# Designing a minibinder against molluscan craniofacial development protein 2

This site on craniofacial development protein 2 from Mollusca posed a mixed chemical problem. A binder had to satisfy the backbone hydrogen bonds of a β-strand while covering an uneven spread of aromatic and aliphatic side chains, with polar groups among them. All structures and binding effects described here were computational predictions, not measurements.

Target sequence: MDKWTTGTEKTLKLPSKAFFIGTWNVRTLYACGKTQELTHELKRYSWDVIGLSEVRWTGFGETTLVDGHKIWFSGEETTHQYGVEFLVRKEIANCSISATPISSRLISIRLAAKPHNITAIQVYAPTSDHEDDEVEKFYEDLDNSIAKVPKKDILIVQGDWNAKVGPDAFLQWAGTAG

Starting binder, 68 residues: MMIIKLTYDLIEELSELYEEYAKGKKGKDKKALVKELKAAFEKNGQKISEEEAEQIVKNFLKLWKRLR

Predicted complex (target, then binder):
């Protein structure tokens, strides 16, 4: 085998010069059958990891697409609303140390990299129109997730923080967790 | 959709920029942060629009107290 080592091995390393990470609110691309259209569109770009918001899949888990790319997802148990995912290019999927479905608004993934591992958190934040306890729960979950990130990791927090403000999700933080 | 080319140089520059903003939070101009963010991305080979930079800064300001 002349490919990556297993995703649980510390010897896995991302490509040396650059790491391409993105975020995409797919509210217009929800539903089964749209993932192939999405990965086809992504062929126009250089990408390694894409966080997706407002996917509207139920449950949580992982799946491998027909082209080999991997998805980790976190959604509502029964209702097709909200939902966050990480889509990972097949060549680096075995660099995943862990993926943590936190809620239908938060998912975390940790990737083996040198000199520092990378933790990415994809968010789909509630707007001010949502119930106060829903908003409070979201930020509590986010705080807990950030607190668990190793201090030496590169931390990336990205996603959709306010649907009213922007059509696309944006990077909010890239730096060390400490 | 936004895809960012991250390098360790960019990550270090962003970290320093955010720390400088945190130290001088009182009176720090949002416009200046937008300008410095755009310059950091451009220095690292990626041009981002004024609107993209403004959105990143806005979202950082919503999150920054949680990153302390």
């Amino acid at each position: 085998m002349d490919k990556w080592t297993t995703g649980t091995e510390k010897t896995l390393k991302l490509p040396s010069k650059a790491f391409f990470i993105g975020t995409w609110n797919v509210r217009t691309l929800y539903a089964c059958g749209k993932t192939q259209e999405l990965t086809h569109e992504l062929k126009r770009y250089s990408w390694d990891v894409i966080g997706l918001s407002e996917v509207r899949w139920t449950g949580f888990g992982e799946t491998t697409l027909v082209d080999g790319h991997k998805i980790w997802f976190s959604g509502e148990e029964t209702t097709h609303q909200y939902g966050v995912e990480f889509l990972v290019r097949k060549e680096i999927a075995n660099c995943s140390i862990s993926a943590t479905p936190i809620s239908s608004r938060l998912i975390s993934i940790r990737l083996a990299a040198k000199p520092h591992n990378i933790t990415a958190i994809q968010v789909y934040a509630p707007t001010s129109d949502h119930e106060d306890d829903e908003v409070e729960k979201f930020y509590e979950d986010l705080d807990n997730s950030i607190a668990k990130v190793p201090k030496k990791d590169i931390l990336i927090v990205q996603g959709d923080w306010n649907a009213k403000v922007g059509p696309d999700a944006f990077l909010q933080w890239a730096g060390t967790a400490g | 959709m936004m895809i960012i080319k991250l390098t360790y140089d960019l990550i270090e520059e962003l970290s320093e920029l955010y720390e400088e903003y945190a130290k001088g939070k009182k009176g720090k101009d949002k416009k200046a942060l937008v300008k410095e963010l755009k310059a950091a991305f451009e220095k690292n080979g990626q041009k981002i629009s004024e609107e993209e930079a403004e959105q990143i800064v806005k979202n950082f300001l919503k999150l920054w107290k949680r990153l302390r």

In the starting model, the binder's N-terminal strand paired with target Phe19, Ile21 and Thr23. Its first helix lay against target Pro115, Ile154 and Trp173, and its third ran from target Phe170 to Tyr139, Asp143 and Ile146. Each candidate was made from the current lead, initially this design, and compared with it. All substitutions refer to the binder.

## 1. Leu67→Val

Leu67→Val improved predicted binding and became the current lead. Near the end of the third helix, leucine had rested against target Ile146 and Trp173, whereas valine only grazed Ile146. Binder Asn59 also lost touch with target Trp161. A compact, β-branched side chain may have fitted more easily, but the contacts did not explain the gain.

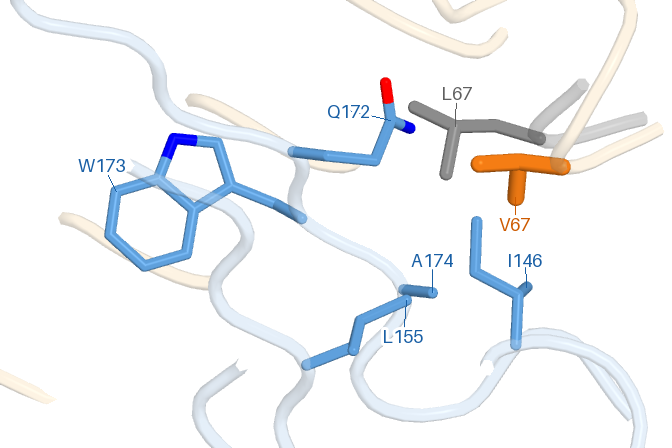
Leu67→Val near target Ile146, Leu155 and Trp173, with the old side chain gray, the new one orange and target residues blue. Each close-up shows one of several predicted models, with close polar atoms joined by dashes; only those that persist from model to model count as bonds in the text.

## 2. Arg66→Ala

With Arg66→Ala, the complex was predicted to be far less stable, so arginine stayed. Alanine still touched target Tyr139 but could not form the salt bridge to target Asp143. New contacts from binder Leu63 and Val67 did not compensate, suggesting that the charge pair was an important anchor.

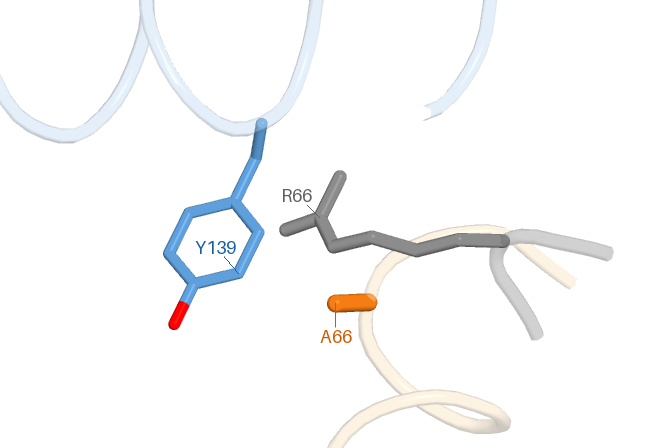
Arg66→Ala beside target Tyr139, with the old binder laid onto the new pose.

## 3. Met1→Leu/Tyr8→Leu/Phe60→Tyr

My read on Met1→Leu/Tyr8→Leu/Phe60→Tyr was a loss in predicted affinity, and the set was dropped. At the N-terminus, leucine kept target Trp24 and Tyr45 but missed Leu42, which the longer methionine had reached. Leu8 held target Pro115 but lost Pro15, while Tyr60 gained target Trp173. The cost could not be assigned to any one substitution.

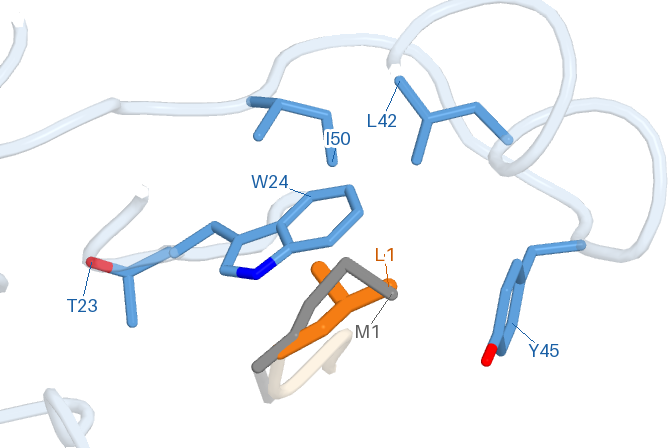
Met1→Leu among target Trp24, Leu42 and Tyr45.

## 4. Lys62→Trp

Where Lys62→Trp was made, computed affinity slipped, and the current lead stood. This third-helix lysine had merely brushed target Trp161. The indole lay against target Tyr139, Trp161 and Val165, but binder Leu63 lost its own contact with Trp161. The large ring may have competed with its neighbour for the same surface.

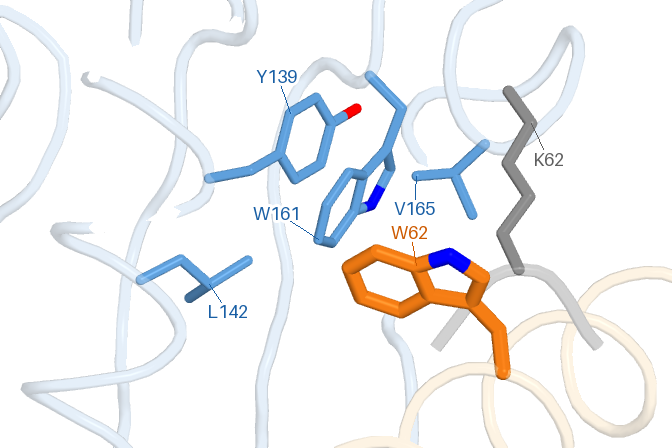
Lys62→Trp beside target Tyr139, Trp161 and Val165.

## 5. Ile3→Val/Ile4→Trp/Tyr8→Glu

Ile3→Val/Ile4→Trp/Tyr8→Glu did essentially nothing to predicted binding and was not kept. On the strand, Val3 retained target Phe20 and Gly22 but gave up Tyr45 and Ile50. Trp4 preserved the backbone bond to target Ile21 and the contact with Leu171, and Glu8 still met target Pro115. Binder Phe60 and Arg68 gained contacts, so losses and gains may have cancelled.

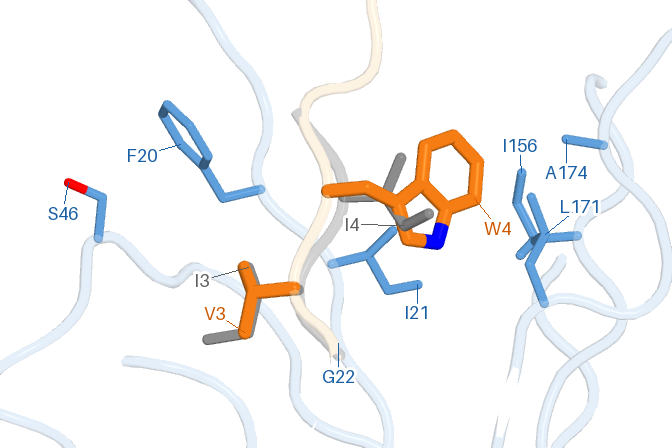
Ile3→Val and Ile4→Trp near target Phe20, Ile21, Gly22 and Leu171.

## 6. Ile11→Leu

Ile11→Leu made the modelled complex less stable and was set aside. In the first helix, leucine kept isoleucine's contact with target Ile154 and added Ala174. The contacts alone did not account for the loss; perhaps branching at the β-carbon suited this surface better.

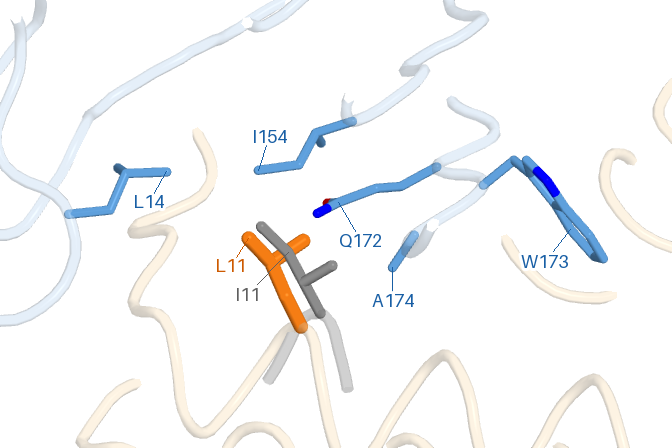
Ile11→Leu near target Ile154, Trp173 and Ala174.

## 7. Met2→Phe/Ser15→Thr

I read Met2→Phe/Ser15→Thr as a gain in predicted affinity, and it became the current lead. Phe2 kept the backbone bond to target Thr23 and laid its ring against Phe170 and Leu171, a good nonpolar match. In the first helix, Ser15 had only skimmed target Gly175, whereas threonine hydrogen-bonded to the backbone of target Thr176. Binder Glu52 and Ile56 also settled against target Phe170. Either substitution, or both, could have been responsible.

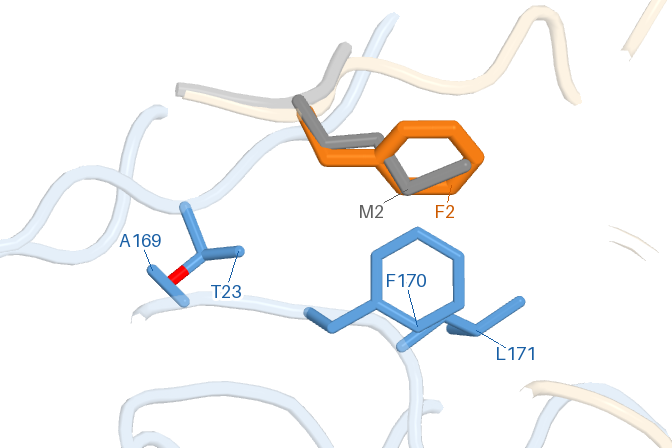
Met2→Phe beside target Thr23, Phe170 and Leu171.

## 8. Thr15→Tyr/Val67→Leu

With Thr15→Tyr/Val67→Leu, predicted affinity fell, and neither was retained. Tyrosine lost the hydrogen bond to target Thr176, probably being too long to place its hydroxyl there. Valine, by now seated on target Leu155 and Trp173, gave way to a leucine resting on Ile146, and several other third-helix contacts disappeared. This agreed with candidate 1, although Tyr15 may have shared the blame.

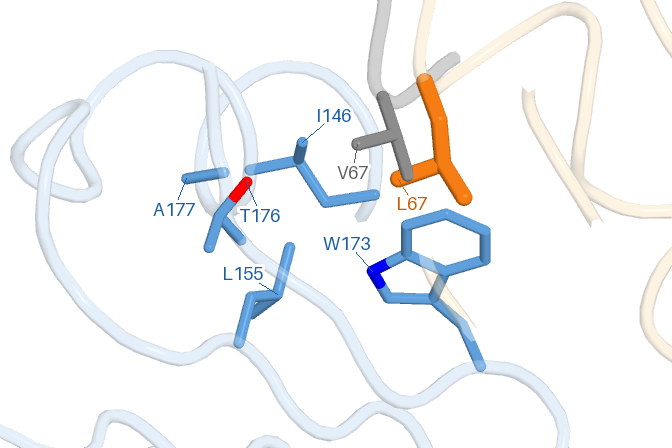
Val67→Leu among target Ile146, Leu155 and Trp173.

## 9. Phe2→Asn/Ile11→Tyr

Phe2→Asn/Ile11→Tyr reduced predicted binding and was discarded. The polar Asn2 maintained strand pairing and touched target Phe170 but lost Leu171. Tyr11 kept target Ile154 and Gly175 but lost Ala174, while nearby binder Tyr8 lost contacts, including a hydrogen bond to the backbone of target His116. Thinner packing on the strand and crowding in the helix were both plausible causes.

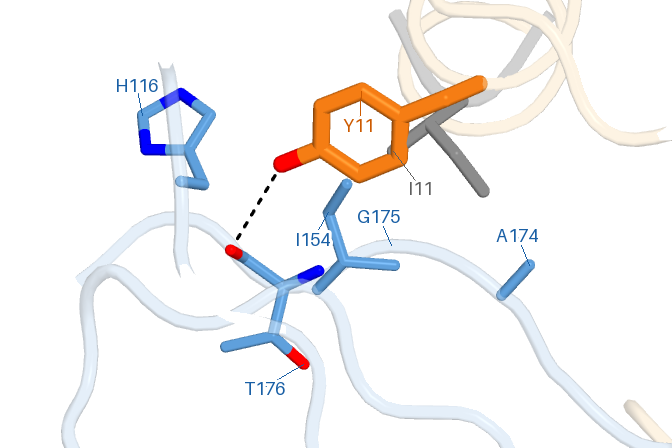
Ile11→Tyr near target His116, Ile154, Ala174 and Gly175.

## 10. Phe2→Tyr/Leu6→Lys/Phe60→Asn

Given Phe2→Tyr/Leu6→Lys/Phe60→Asn, the complex was expected to be much less stable, and the set was rejected. The strand's backbone bonds survived, but Tyr2 left target Phe170 and Leu171, and Lys6 brought a charged side chain against target Phe19. Phe60 had covered target Leu171 through Ala174, a stretch that asparagine scarcely reached. All three added polarity at nonpolar surfaces, which probably explained their combined cost.

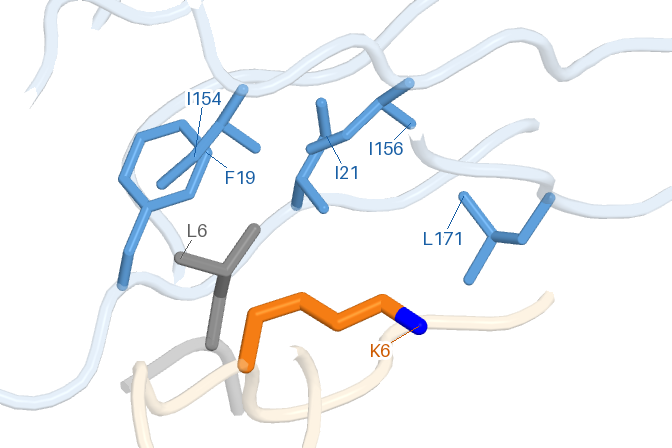
Leu6→Lys near target Phe19, Ile21 and Ile156.

## 11. Tyr8→Pro

My reading of Tyr8→Pro was a large loss in predicted affinity, so tyrosine remained. At the start of the first helix, it had hydrogen-bonded to the backbone of target Lys114 and His116 and leaned on Pro115 and Ile154. Proline met target Leu14 and Pro15 instead, and binder Ile11 shifted its contacts. Since glutamate had been tolerated here in candidate 5, proline's constrained backbone may have mattered more than the missing ring.

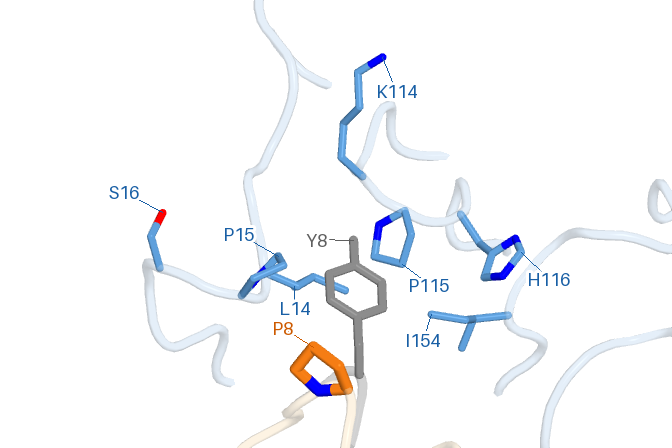
Tyr8→Pro among target Leu14, Pro15, Lys114, Pro115 and His116.

## 12. Tyr8→Phe/Thr15→Ser/Val67→Ile

Under Tyr8→Phe/Thr15→Ser/Val67→Ile, computed affinity was preserved, and the current lead was unchanged. Phe8 lost the hydrogen bonds but stayed on target Pro115 and His116. Ser15 kept the bond to target Thr176, and the β-branched Ile67 held target Leu155 and Trp173 while adding Ile146. The tyrosine hydroxyl thus appeared dispensable, at least in this combination.

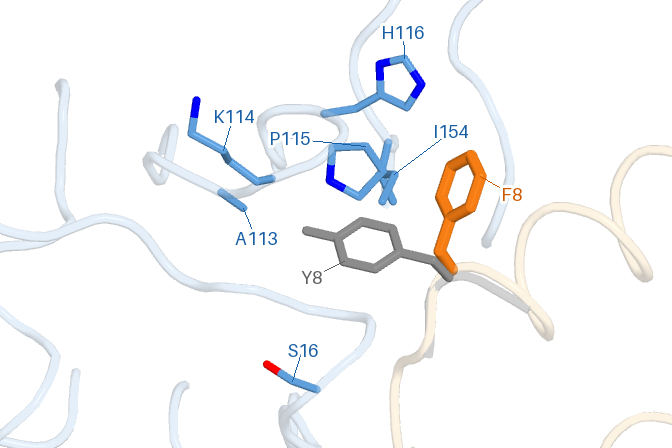
Tyr8→Phe beside target Lys114, Pro115 and His116.

## 13. Ile4→Val

Ile4→Val made no real difference to predicted binding and was not adopted. The backbone bond to target Ile21 persisted, while the side chain traded Ile21 for target Leu171. Taken with tryptophan in candidate 5, this suggested a strand position that accepted nonpolar residues of quite different sizes.

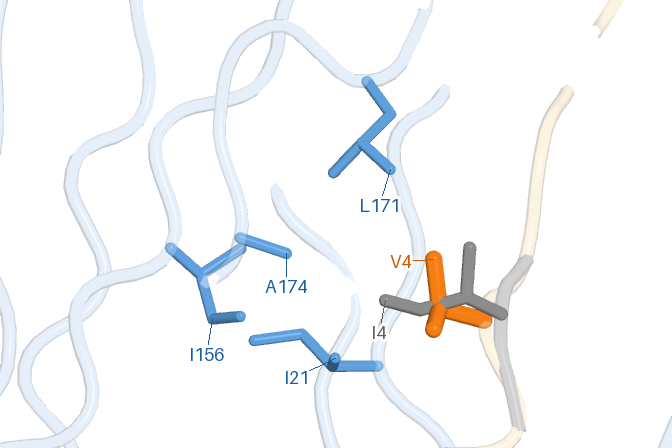
Ile4→Val near target Ile21, Ile156 and Leu171.

## 14. Leu6→Val/Tyr18→Phe/Ile56→Met

With Leu6→Val/Tyr18→Phe/Ile56→Met, the modelled complex was more stable, and this became the current lead. Val6 kept both the backbone bond and the packing with target Phe19, and Met56 covered target Phe170 and Leu171 as isoleucine had. Phe18 lost tyrosine's contact with target Trp173. The contacts offered no clear explanation, though valine's preference for strands and methionine's for helices may have helped.

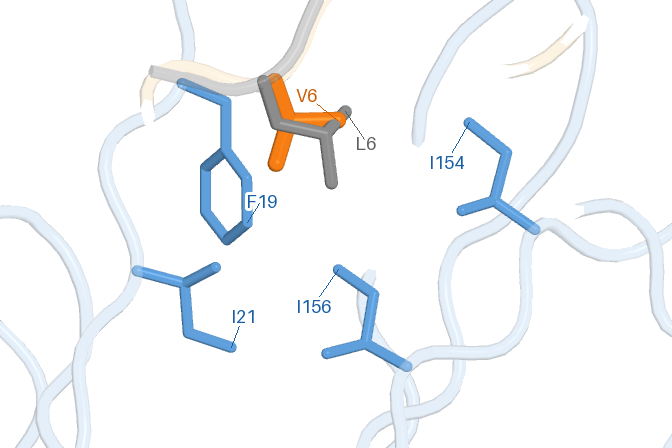
Leu6→Val near target Phe19, Ile21 and Ile156.

## 15. Ile4→Val/Leu63→Tyr/Arg68→Asn

I read Ile4→Val/Leu63→Tyr/Arg68→Asn as a steep loss in predicted affinity, and it went no further. Leu63 had nestled against target Val157, Trp161 and Gln172; tyrosine instead met Tyr139, Leu142 and Ile146 and hydrogen-bonded to Asp143. The terminal Arg68 had hydrogen-bonded to target Thr176 and Gly178, whereas asparagine found no lasting partner. Val4 again touched target Leu171 and had been neutral alone, so suspicion fell on the other two.

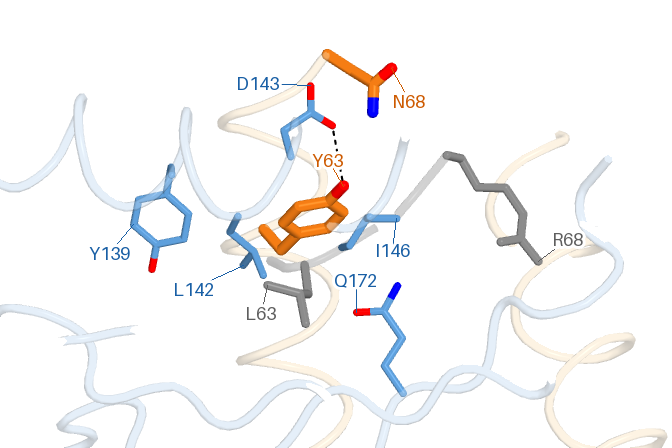
Leu63→Tyr and Arg68→Asn, with target Tyr139, Leu142, Asp143 and Ile146 drawn and the old binder laid onto the new pose.

## 16. Leu14→Glu

Where Leu14→Glu was introduced, predicted affinity dropped sharply, and leucine was kept. It had only brushed target Ala174, and glutamate made no stable contact. However, binder Thr15 lost its hold on target Thr176, and binder Phe2 lost target Leu171. Leucine may have supported the first helix within the binder's own fold, a role ill suited to a carboxylate.

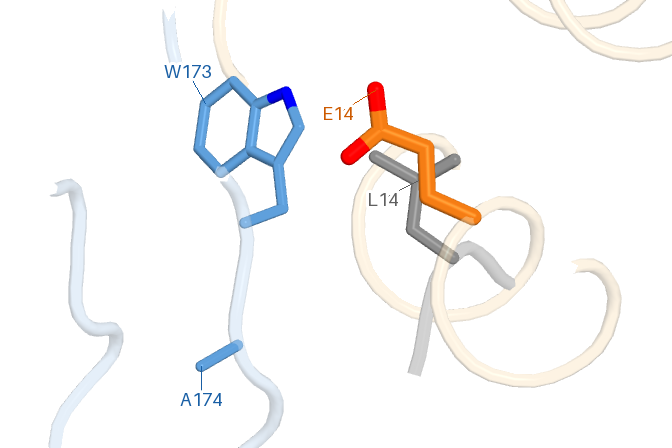
Leu14→Glu near target Trp173 and Ala174.

## What this target wants from a binder

The best design was candidate 14, carrying Met2→Phe/Leu6→Val/Ser15→Thr/Tyr18→Phe/Ile56→Met/Leu67→Val. It was predicted to bind far better than the start, with a confidently modelled interface.

Final binder: MFIIKVTYDLIEELTELFEEYAKGKKGKDKKALVKELKAAFEKNGQKISEEEAEQMVKNFLKLWKRVR

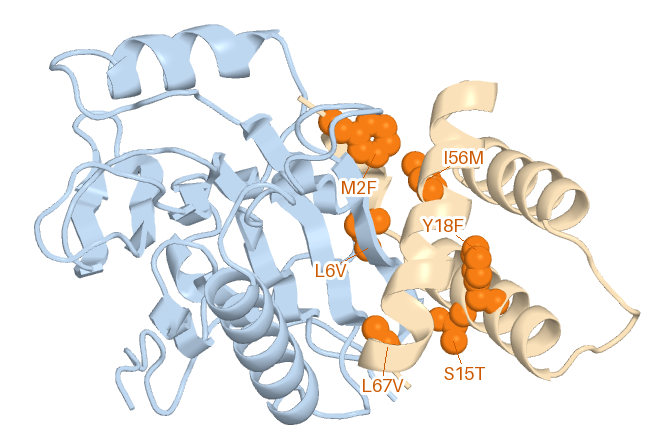
The whole final complex, with the target pale blue, the binder pale orange and side chains that differ from the start as orange spheres.

The predictions favored a strand paired with target Phe19, Ile21 and Thr23 and carrying mostly nonpolar side chains: Met1, Phe2, Ile3, isoleucine or valine at 4, and Val6. In the first helix, they favored Ile11 against target Ile154, a small hydroxyl at 15 for target Thr176, and a supporting Leu14. Position 8 was more permissive.

From the third helix onward, they favored nonpolar Met56, Phe60 and Leu63 over the target's Phe170–Ala174 stretch, and a β-branched residue at 67 against target Leu155 and Trp173. Arg66 supplied the salt bridge to target Asp143, and Arg68 the hydrogen bonds to target Thr176 and Gly178. Many of these preferences rested on combined substitutions.

The predictions argued most clearly against alanine at 66, proline at 8 and glutamate at 14, and also against leucine at 11 and tryptophan at 62. Sets that added polarity at 2, 6 and 60, or large rings at 11, 15 or 63, fared poorly too. Extra contacts alone were no guarantee of better predicted binding.